Student: How does a binder cover a surface where greasy side chains lie among charges of both signs? That is the problem at this site on the serine/threonine phosphatase stp.

The target sequence is: MSAAFETAWGVATATGRRSGNEDSFLADPPVFVVADGMGGHEAGEVASAIVVQEFSDLRGRESIEPEDLFDRIERGAARIRALPAPPGRGAGTTLAGVVLSSRGGAPYWLVVNIGDSRVYRSADGVLEQVTVDHSEVQELLDSGELTPTEADDYPRRHVVTRAVGAFAQVRPELWMLPAGPNDRMLVCSDGLTGELSDEAILELLLTAGSPQQSADALVQAALAHGGHDNVTVVVVDGRGFDDADATVPSLTESDDDTHPRGDLDPVAEATL

The starting minibinder is: MDIKKARELVEKLLEAKTFEEAYELGKKIIEELDDSKDKNFFSRKVEESEKQPEPLRAIKQYMFRVEFILDWLEYLKRR

Folding the sequences together gives this model.
């Protein structure tokens, strides 16, 4: 009997006050991704769909590796660039997600980001953004040219600096996080974060019961707050699974939240 | 960039038993990086790690992510 890591998840998406929904998603273990399409005349819808479709052959795998993600992203990018487009009007999409990975038999969240869609981790009453936005405002924050307070009013705060298909070759950014039994992961497009604060998001993740109830509550709250953009969320719970006769598992993996995000001190030491 | 050398340095950093050892290895890893944004990012994270409650753990967390950069570069070479 090997330890199995199971997931439960929920998905919700809404067009909001836009004329169409250019977000796409795939939520099927071990893959949970959101893509936020961009480009005029419905090109964004095609771009986001292409990328998500490329991930579909990862369904049912036991563990995903960085190269598996690179392959799908690069195939998606090539297909998007091959779409007919007027000069200067190419399509593109963000990609954010979490996939299941394994190190030394222990379960891990492998997180990927290109663009300003996001992955958050909620554990033990704490919400942390795992991904770092590929946006003009984030680059200015990182350089010290803006303070967090100034970023809220920055006129170009929605400008994306990396996307699949819209740029030459784009390196995806990755994180590897130990997966704990109390983890609730949130994958979302910027239609959520443009409407709700992190505090509001956390409250909805904590008070809703199932992952599907959380996903529905988050989208409904974003729509109620304005719904100015397409909004898509995927909520994923990690469930430790042992044999039917397993004893109550230790909760220590989820209690190590006092350190910076990406607490990846050598996994082999922690799992052996 | 010498990907093999950079991987060996990251492995040594992850095995380091003191912050001072990991810090010196971190500087060598940063010297191997080609991209100025990567150099700046990891330089800031190495400095921030010293201020954390557990500096050795923090620097290992930040510098582990260099392995994904190396994975990407190897992937590009094979294509």
């Amino acid at each position: 009997m090997s330890a199995a890591f199971e997931t439960a998840w929920g998905v919700a998406t809404a067009t909001g006050r836009r004329s169409g929904n250019e977000d796409s998603f795939l939520a099927d273990p071990p893959v949970f991704v959101v893509a936020d399409g961009m480009g005029g005349h419905e090109a964004g819808e095609v771009a986001s769909a292409i990328v998500v479709q490329e991930f579909s052959d990862l369904r049912g795998r036991e563990s995903i590796e960085p190269e598996d993600l690179f392959d799908r992203i690069e195939r998606g990018a090539a297909r998007i660039r091959a779409l007919p487009a007027p000069p200067g009007r190419g399509a593109g999409t963000t990609l954010a997600g979490v996939v299941l990975s394994s190190r030394g038999g222990a379960p891990y969240w492998l997180v990927v980001n290109i663009g300003d869609s996001r992955v958050y981790r909620s554990a033990d009453g704490v919400l942390e953004q795992v991904t770092v936005d590929h946006s003009e405002v984030q680059e200015l924050l990182d350089s010290g040219e803006l303070t967090p307070t100034e970023a809220d009013d920055y006129p170009r705060r929605h400008v994306v600096t990396r996307a699949v298909g819209a740029f030459a070759q784009v390196r995806p950014e990755l994180w590897m996080l130990p997966a704990g039994p109390n983890d609730r992961m949130l994958v979302c497009s910027d239609g959520l974060t443009g409407e709700l604060s992190d505090e509001a998001i956390l409250e909805l993740l904590l008070t809703a019961g199932s992952p599907q109830q959380s996903a529905d509550a988050l989208v409904q709250a974003a729509l109620a707050h304005g719904g100015h953009d397409n909004v898509t969320v995927v909520v994923v719970d990690g469930r430790g699974f042992d044999d039917a006769d397993a004893t109550v598992p230790s909760l220590t993996e989820s209690d190590d939240d006092t350190h910076p995000r990406g607490d990846l001190d050598p996994v082999a030491e922690a799992t052996l | 960039m010498d990907i093999k050398k950079a991987r060996e340095l990251v492995e040594k950093l992850l095995e380091a038993k003191t912050f001072e050892e990991a810090y010196e290895l971190g500087k060598k890893i940063i010297e191997e990086l080609d991209d100025s944004k990567d150099k700046n990012f990891f330089s800031r994270k190495v400095e921030e790690s010293e201020k954390q409650p557990e500096p050795l753990r923090a620097i290992k967390q930040y510098m582990f992510r260099v392995e994904f950069i190396l994975d990407w570069l190897e992937y590009l070479k094979r294509r």

Tutor: It has to bury nonpolar surface while finding partners for the charges. Every structure and binding change here is a computational prediction, not an observation. At the start, the binder's fourth helix lays F68, W72 and Y75 across a target patch that includes P66, F70 and L174. Binder R65 and D38 form salt bridges with target E173 and R171, respectively.

Student: What does R44W do, in the binder's third helix?

Tutor: It is predicted to be deleterious and is dropped. Either side chain only grazes target D142. The binder shifts and its R79 pairs with target E74, but these contacts don't explain the decline.

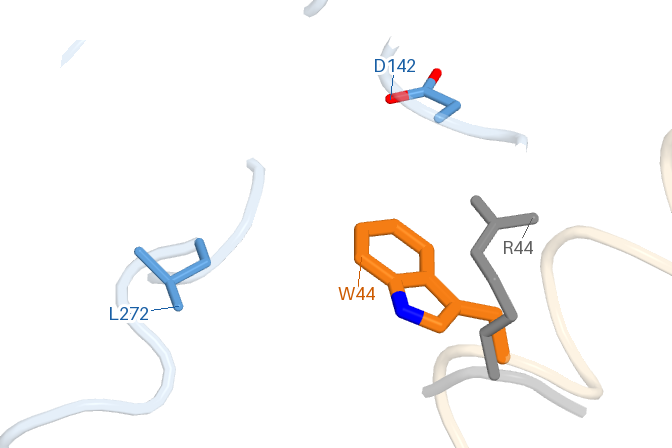
R44W near target D142 and L272, with the old side chain gray, the new one orange and target residues blue. The close-ups each come from a single predicted structure, whose polar contacts are dashed; the text counts only contacts that most of the models share.

Student: What about D38E in the third helix with Y75F in the fourth?

Tutor: Computed binding goes down, so the starting design stays. Binder E38 keeps the bridge to target R171, and binder E67 gains one to target R103. Lacking a hydroxyl, F75 loses the hydrogen bond to target D71, and it also leaves target E67. That may be the cost, though neither swap is isolated.

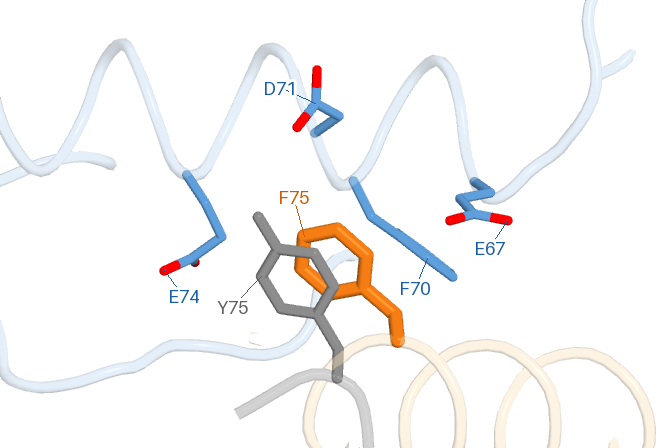
Y75F beside target E67, F70, D71 and E74.

Student: And L14Y, in the first helix, with Y75K?

Tutor: The pair is predicted to impair binding severely and is discarded. Y14 gains contact with target P260. K75 forms a salt bridge with target D71 but leaves target E67 and E74, while binder W72 loses target Q169. Perhaps a charge pair cannot replace a broad ring.

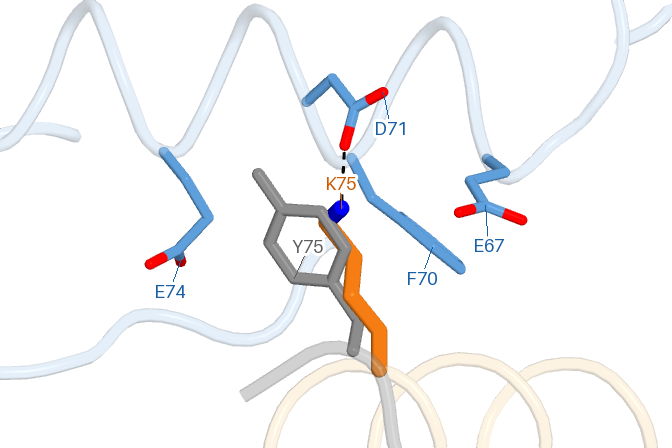
Y75K with target E67, F70, D71 and E74.

Student: What happens with F68T, in the fourth helix?

Tutor: Computed binding goes up, making this the best design so far. Phenylalanine touches target P66, L174, W175 and M176, whereas threonine keeps only L174. But the binder resettles: its E67 pairs with target R103, its D71 meets target P66 and its R79 pairs with target E74, although its L76 leaves target Q169. The smaller residue may let the whole helix sit better.

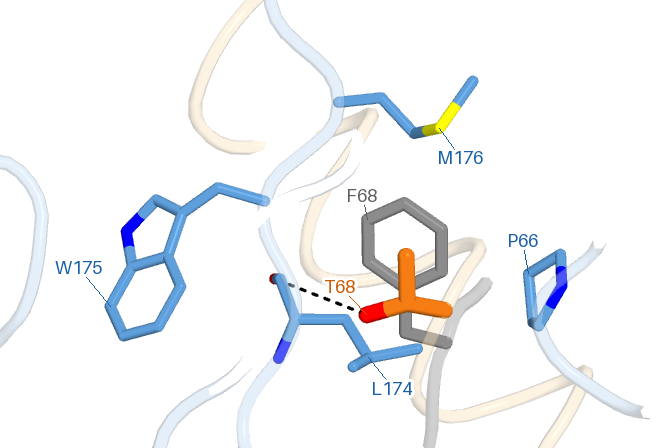
F68T among target P66, L174, W175 and M176.

Student: Carrying T68 forward, how does L14K fare?

Tutor: It is far inferior by the score, so leucine stays. L14 only brushes target R103, and lysine finds no lasting partner. Binder F64 and E67 both lose R103, and binder D71 leaves target P66. A positive charge near that arginine plausibly unsettles the arrangement.

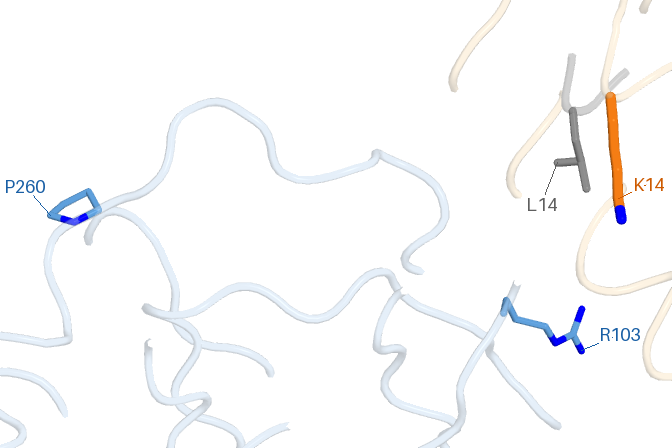
L14K near target R103 and P260.

Student: What about F64L with Y75W, both in the fourth helix?

Tutor: This step is predicted to be beneficial, and both swaps join the best design so far. L64 keeps target R103 but gives up Y108 and M176. Like tyrosine, W75 lies against target F70 and E74 and hydrogen-bonds to target D71, but its packing moves from that aspartate to target E67. An indole's broad face and hydrogen-bond donor may suit this acid-rimmed patch, but neither swap can take sole credit.

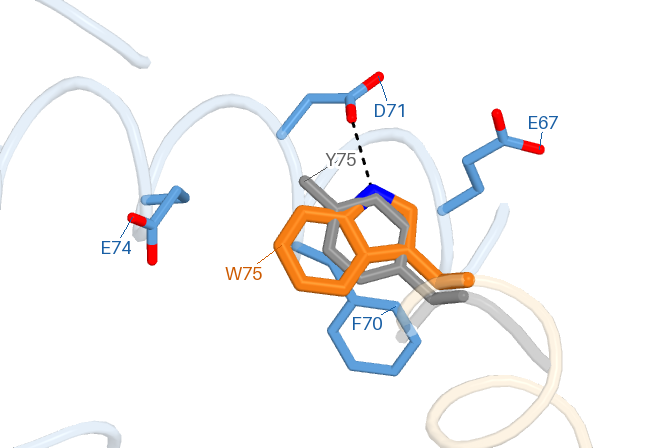
Y75W beside target E67, F70, D71 and E74.

Student: And Q61Y, earlier in that helix?

Tutor: It is predicted to impair binding and is not kept. Glutamine skims target P178, while tyrosine rests on target L177 and L251, and binder R79 gains a hydrogen bond to target Q169. The added contacts leave the loss unexplained.

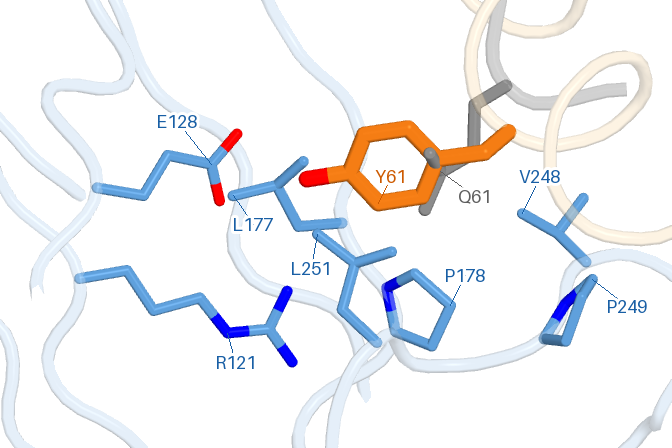
Q61Y with target residues including L177, P178 and L251.

Student: What do L76Q and R79Y do, at the end of that helix and in the loop beyond?

Tutor: Together they are predicted to be neutral, and neither is adopted. Q76 turns a faint touch on target Q169 into a hydrogen bond, while Y79 loses arginine's marginal contacts with target E74 and Q169.

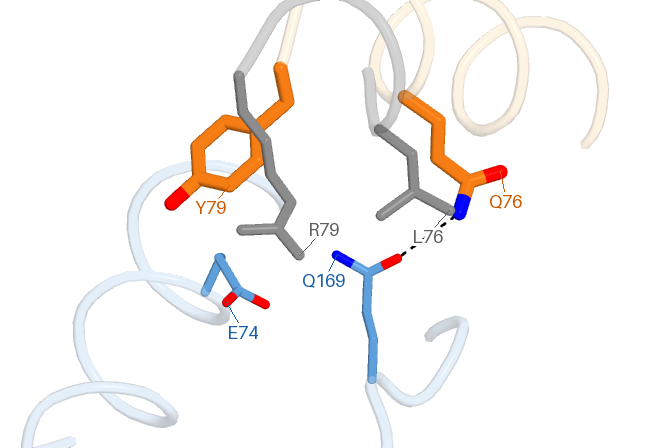
L76Q and R79Y near target E74 and Q169.

Student: What about reversing a charge in the first helix with E11R?

Tutor: Computed binding hardly moves, and E11 stays. Its salt bridge to target R103 disappears with nothing in its place, so that bridge seems dispensable.

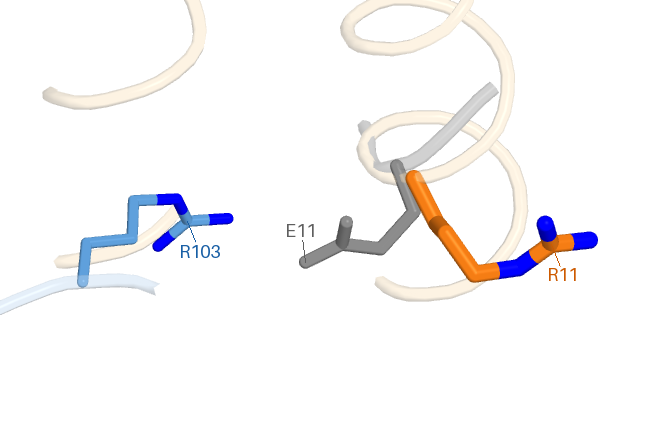
E11R near target R103.

Student: And R57A, in the fourth helix?

Tutor: It is predicted to be neutral and is not carried forward. Arginine sits near the like-charged target R121, while alanine has no stable contact. Any repulsion relieved appears minor.

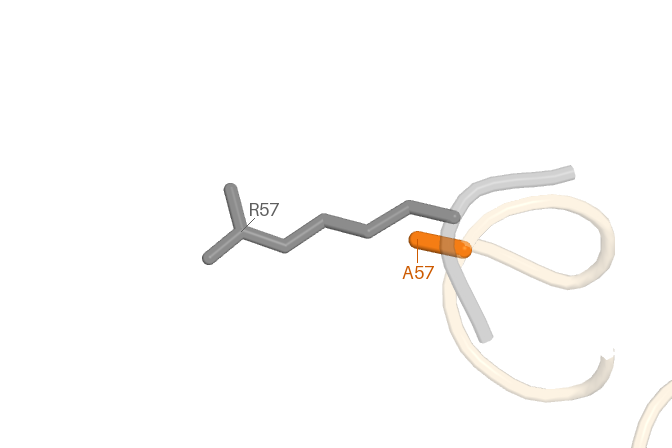
R57A, with no target residue close enough to be drawn.

Student: How does R65L fare, in the same helix?

Tutor: Computed binding falls sharply, so arginine stays. Leucine still leans on target W175 but cannot form the salt bridge with target E173, and binder D71 slips off target P66. Nonpolar contact alone seems insufficient here.

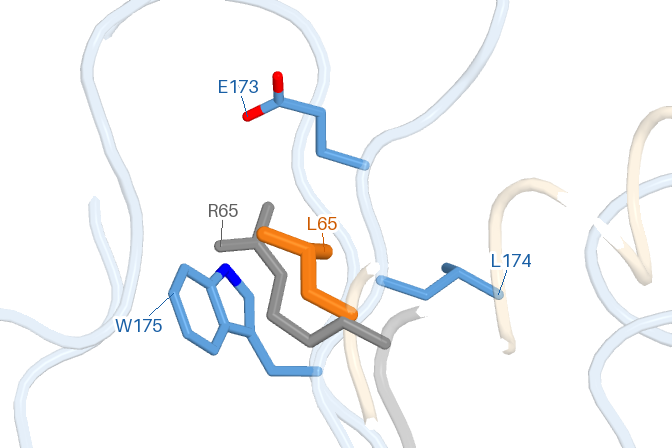
R65L beside target E173, L174 and W175.

Student: What does L76Q do by itself?

Tutor: It is about level by the score, and L76 remains. This time glutamine, like leucine, scarcely reaches target Q169. Given the earlier neutral pair, R79Y probably matters little too.

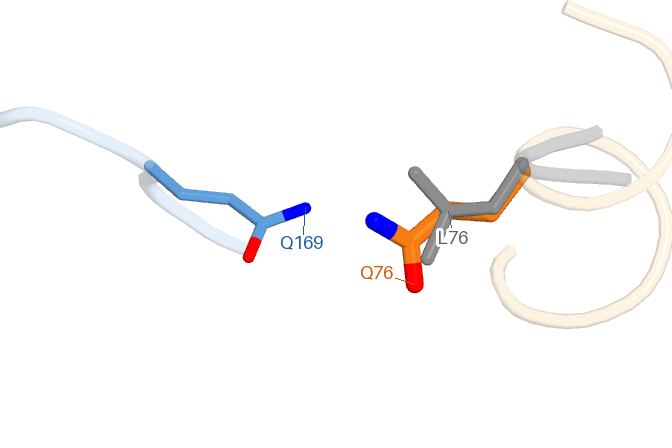
L76Q near target Q169.

Student: And L64R with R79K?

Tutor: That step is predicted to be strongly deleterious and is rejected. K79 gains a salt bridge with target E74, but R64 loses leucine's contact with target R103, and binder E67 loses its bridge there too. Repulsion between the arginines is a plausible cause, though the swaps are not separated.

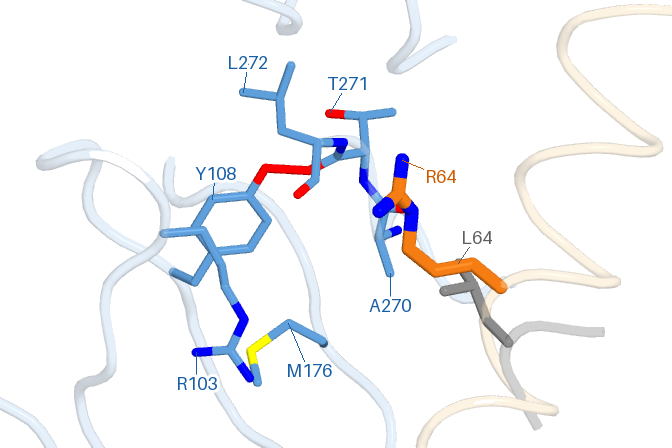
L64R with target residues including R103, Y108 and M176.

Student: What about L64W?

Tutor: It is far inferior by the score, so L64 stays. Tryptophan contacts target M176 instead of R103, and binder D71 loses target P66. The bulky ring may displace the helix.

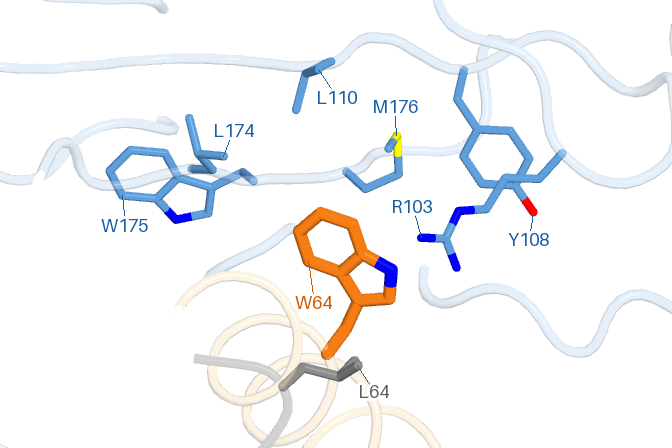
L64W with target residues including R103, Y108, W175 and M176.

Student: How about R65H with W75Y?

Tutor: Computed binding goes down, and neither is kept. H65 stays on target W175 but trades the E173 salt bridge for a hydrogen bond to the backbone of target L174. Y75 retains tryptophan's partners, while binder W72 loses target V170. The missing bridge would fit the R65L result, but either swap could contribute.

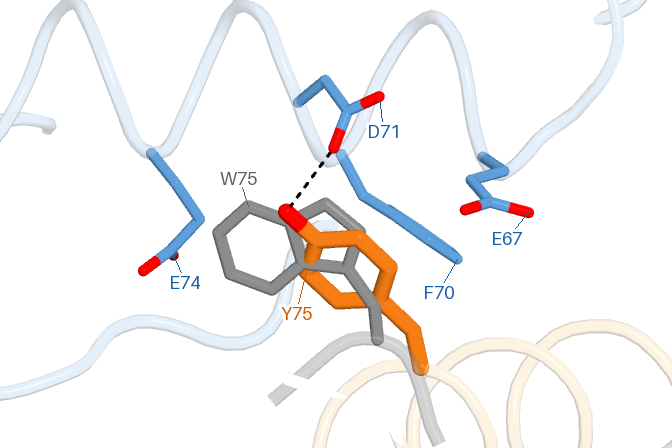
W75Y beside target E67, F70, D71 and E74.

Student: And T68Y with R79T?

Tutor: They are predicted to impair binding greatly and are dropped. Y68 keeps target L174 and adds M176 and L264, while T79 loses arginine's faint contacts. Despite gains elsewhere, binder L64 and E67 lose target R103, and binder D71 loses target P66. This partly reverses the F68T rearrangement, suggesting that a ring here obstructs the fit, although R79T may share the blame.

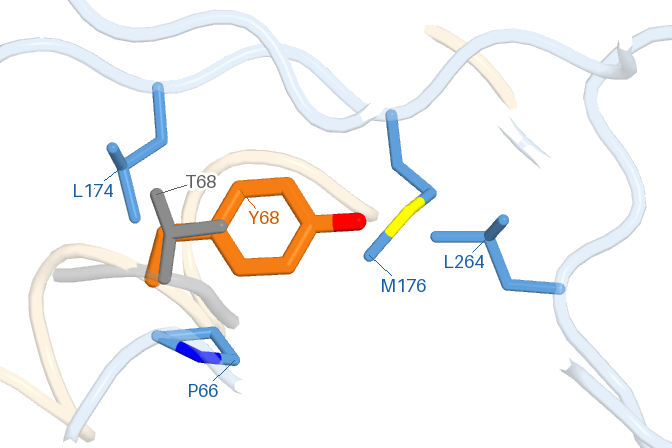
T68Y among target P66, L174, M176 and L264.

Student: Which design comes out best overall?

Tutor: The one carrying F64L, F68T and Y75W. It is far superior to the start by the score, and its interface is modelled with confidence.

Its sequence is: MDIKKARELVEKLLEAKTFEEAYELGKKIIEELDDSKDKNFFSRKVEESEKQPEPLRAIKQYMLRVETILDWLEWLKRR

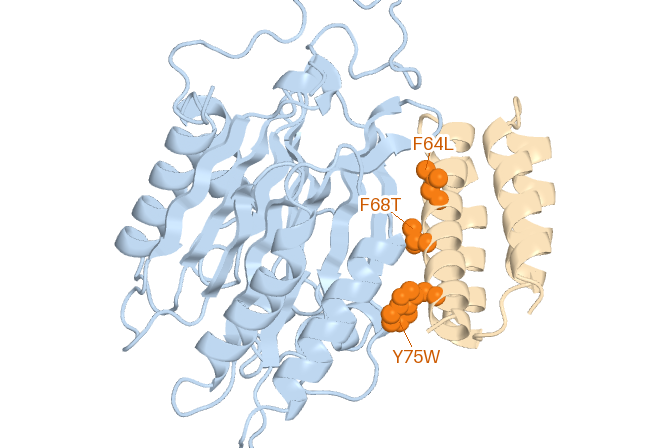
The whole final complex, with the target pale blue, the binder pale orange and side chains that differ from the start as orange spheres.

Student: So what does this target want from a binder?

Tutor: The predictions favor an interface carried by the binder's fourth helix. They favor a ring that can donate a hydrogen bond at 75, facing target F70 and D71, and arginine at 65, pairing with target E173. They also favor a small residue such as threonine at 68, against target L174, and a moderate nonpolar one such as leucine at 64, beside target R103. Binder W72 covers target F70 and Q169 through P172, and binder I69 and D38 engage target R171, though no step isolates their importance. Binder positions 11, 57 and 76 tolerate the swaps tried.

The predictions argue against rings at 68, tryptophan at 64, losing the charge at 65, and positive charge at 14 or probably 64. Large predicted losses often come with binder E67 leaving target R103 or binder D71 leaving target P66, so the seating of the whole helix appears to matter more than extra contacts from one side chain.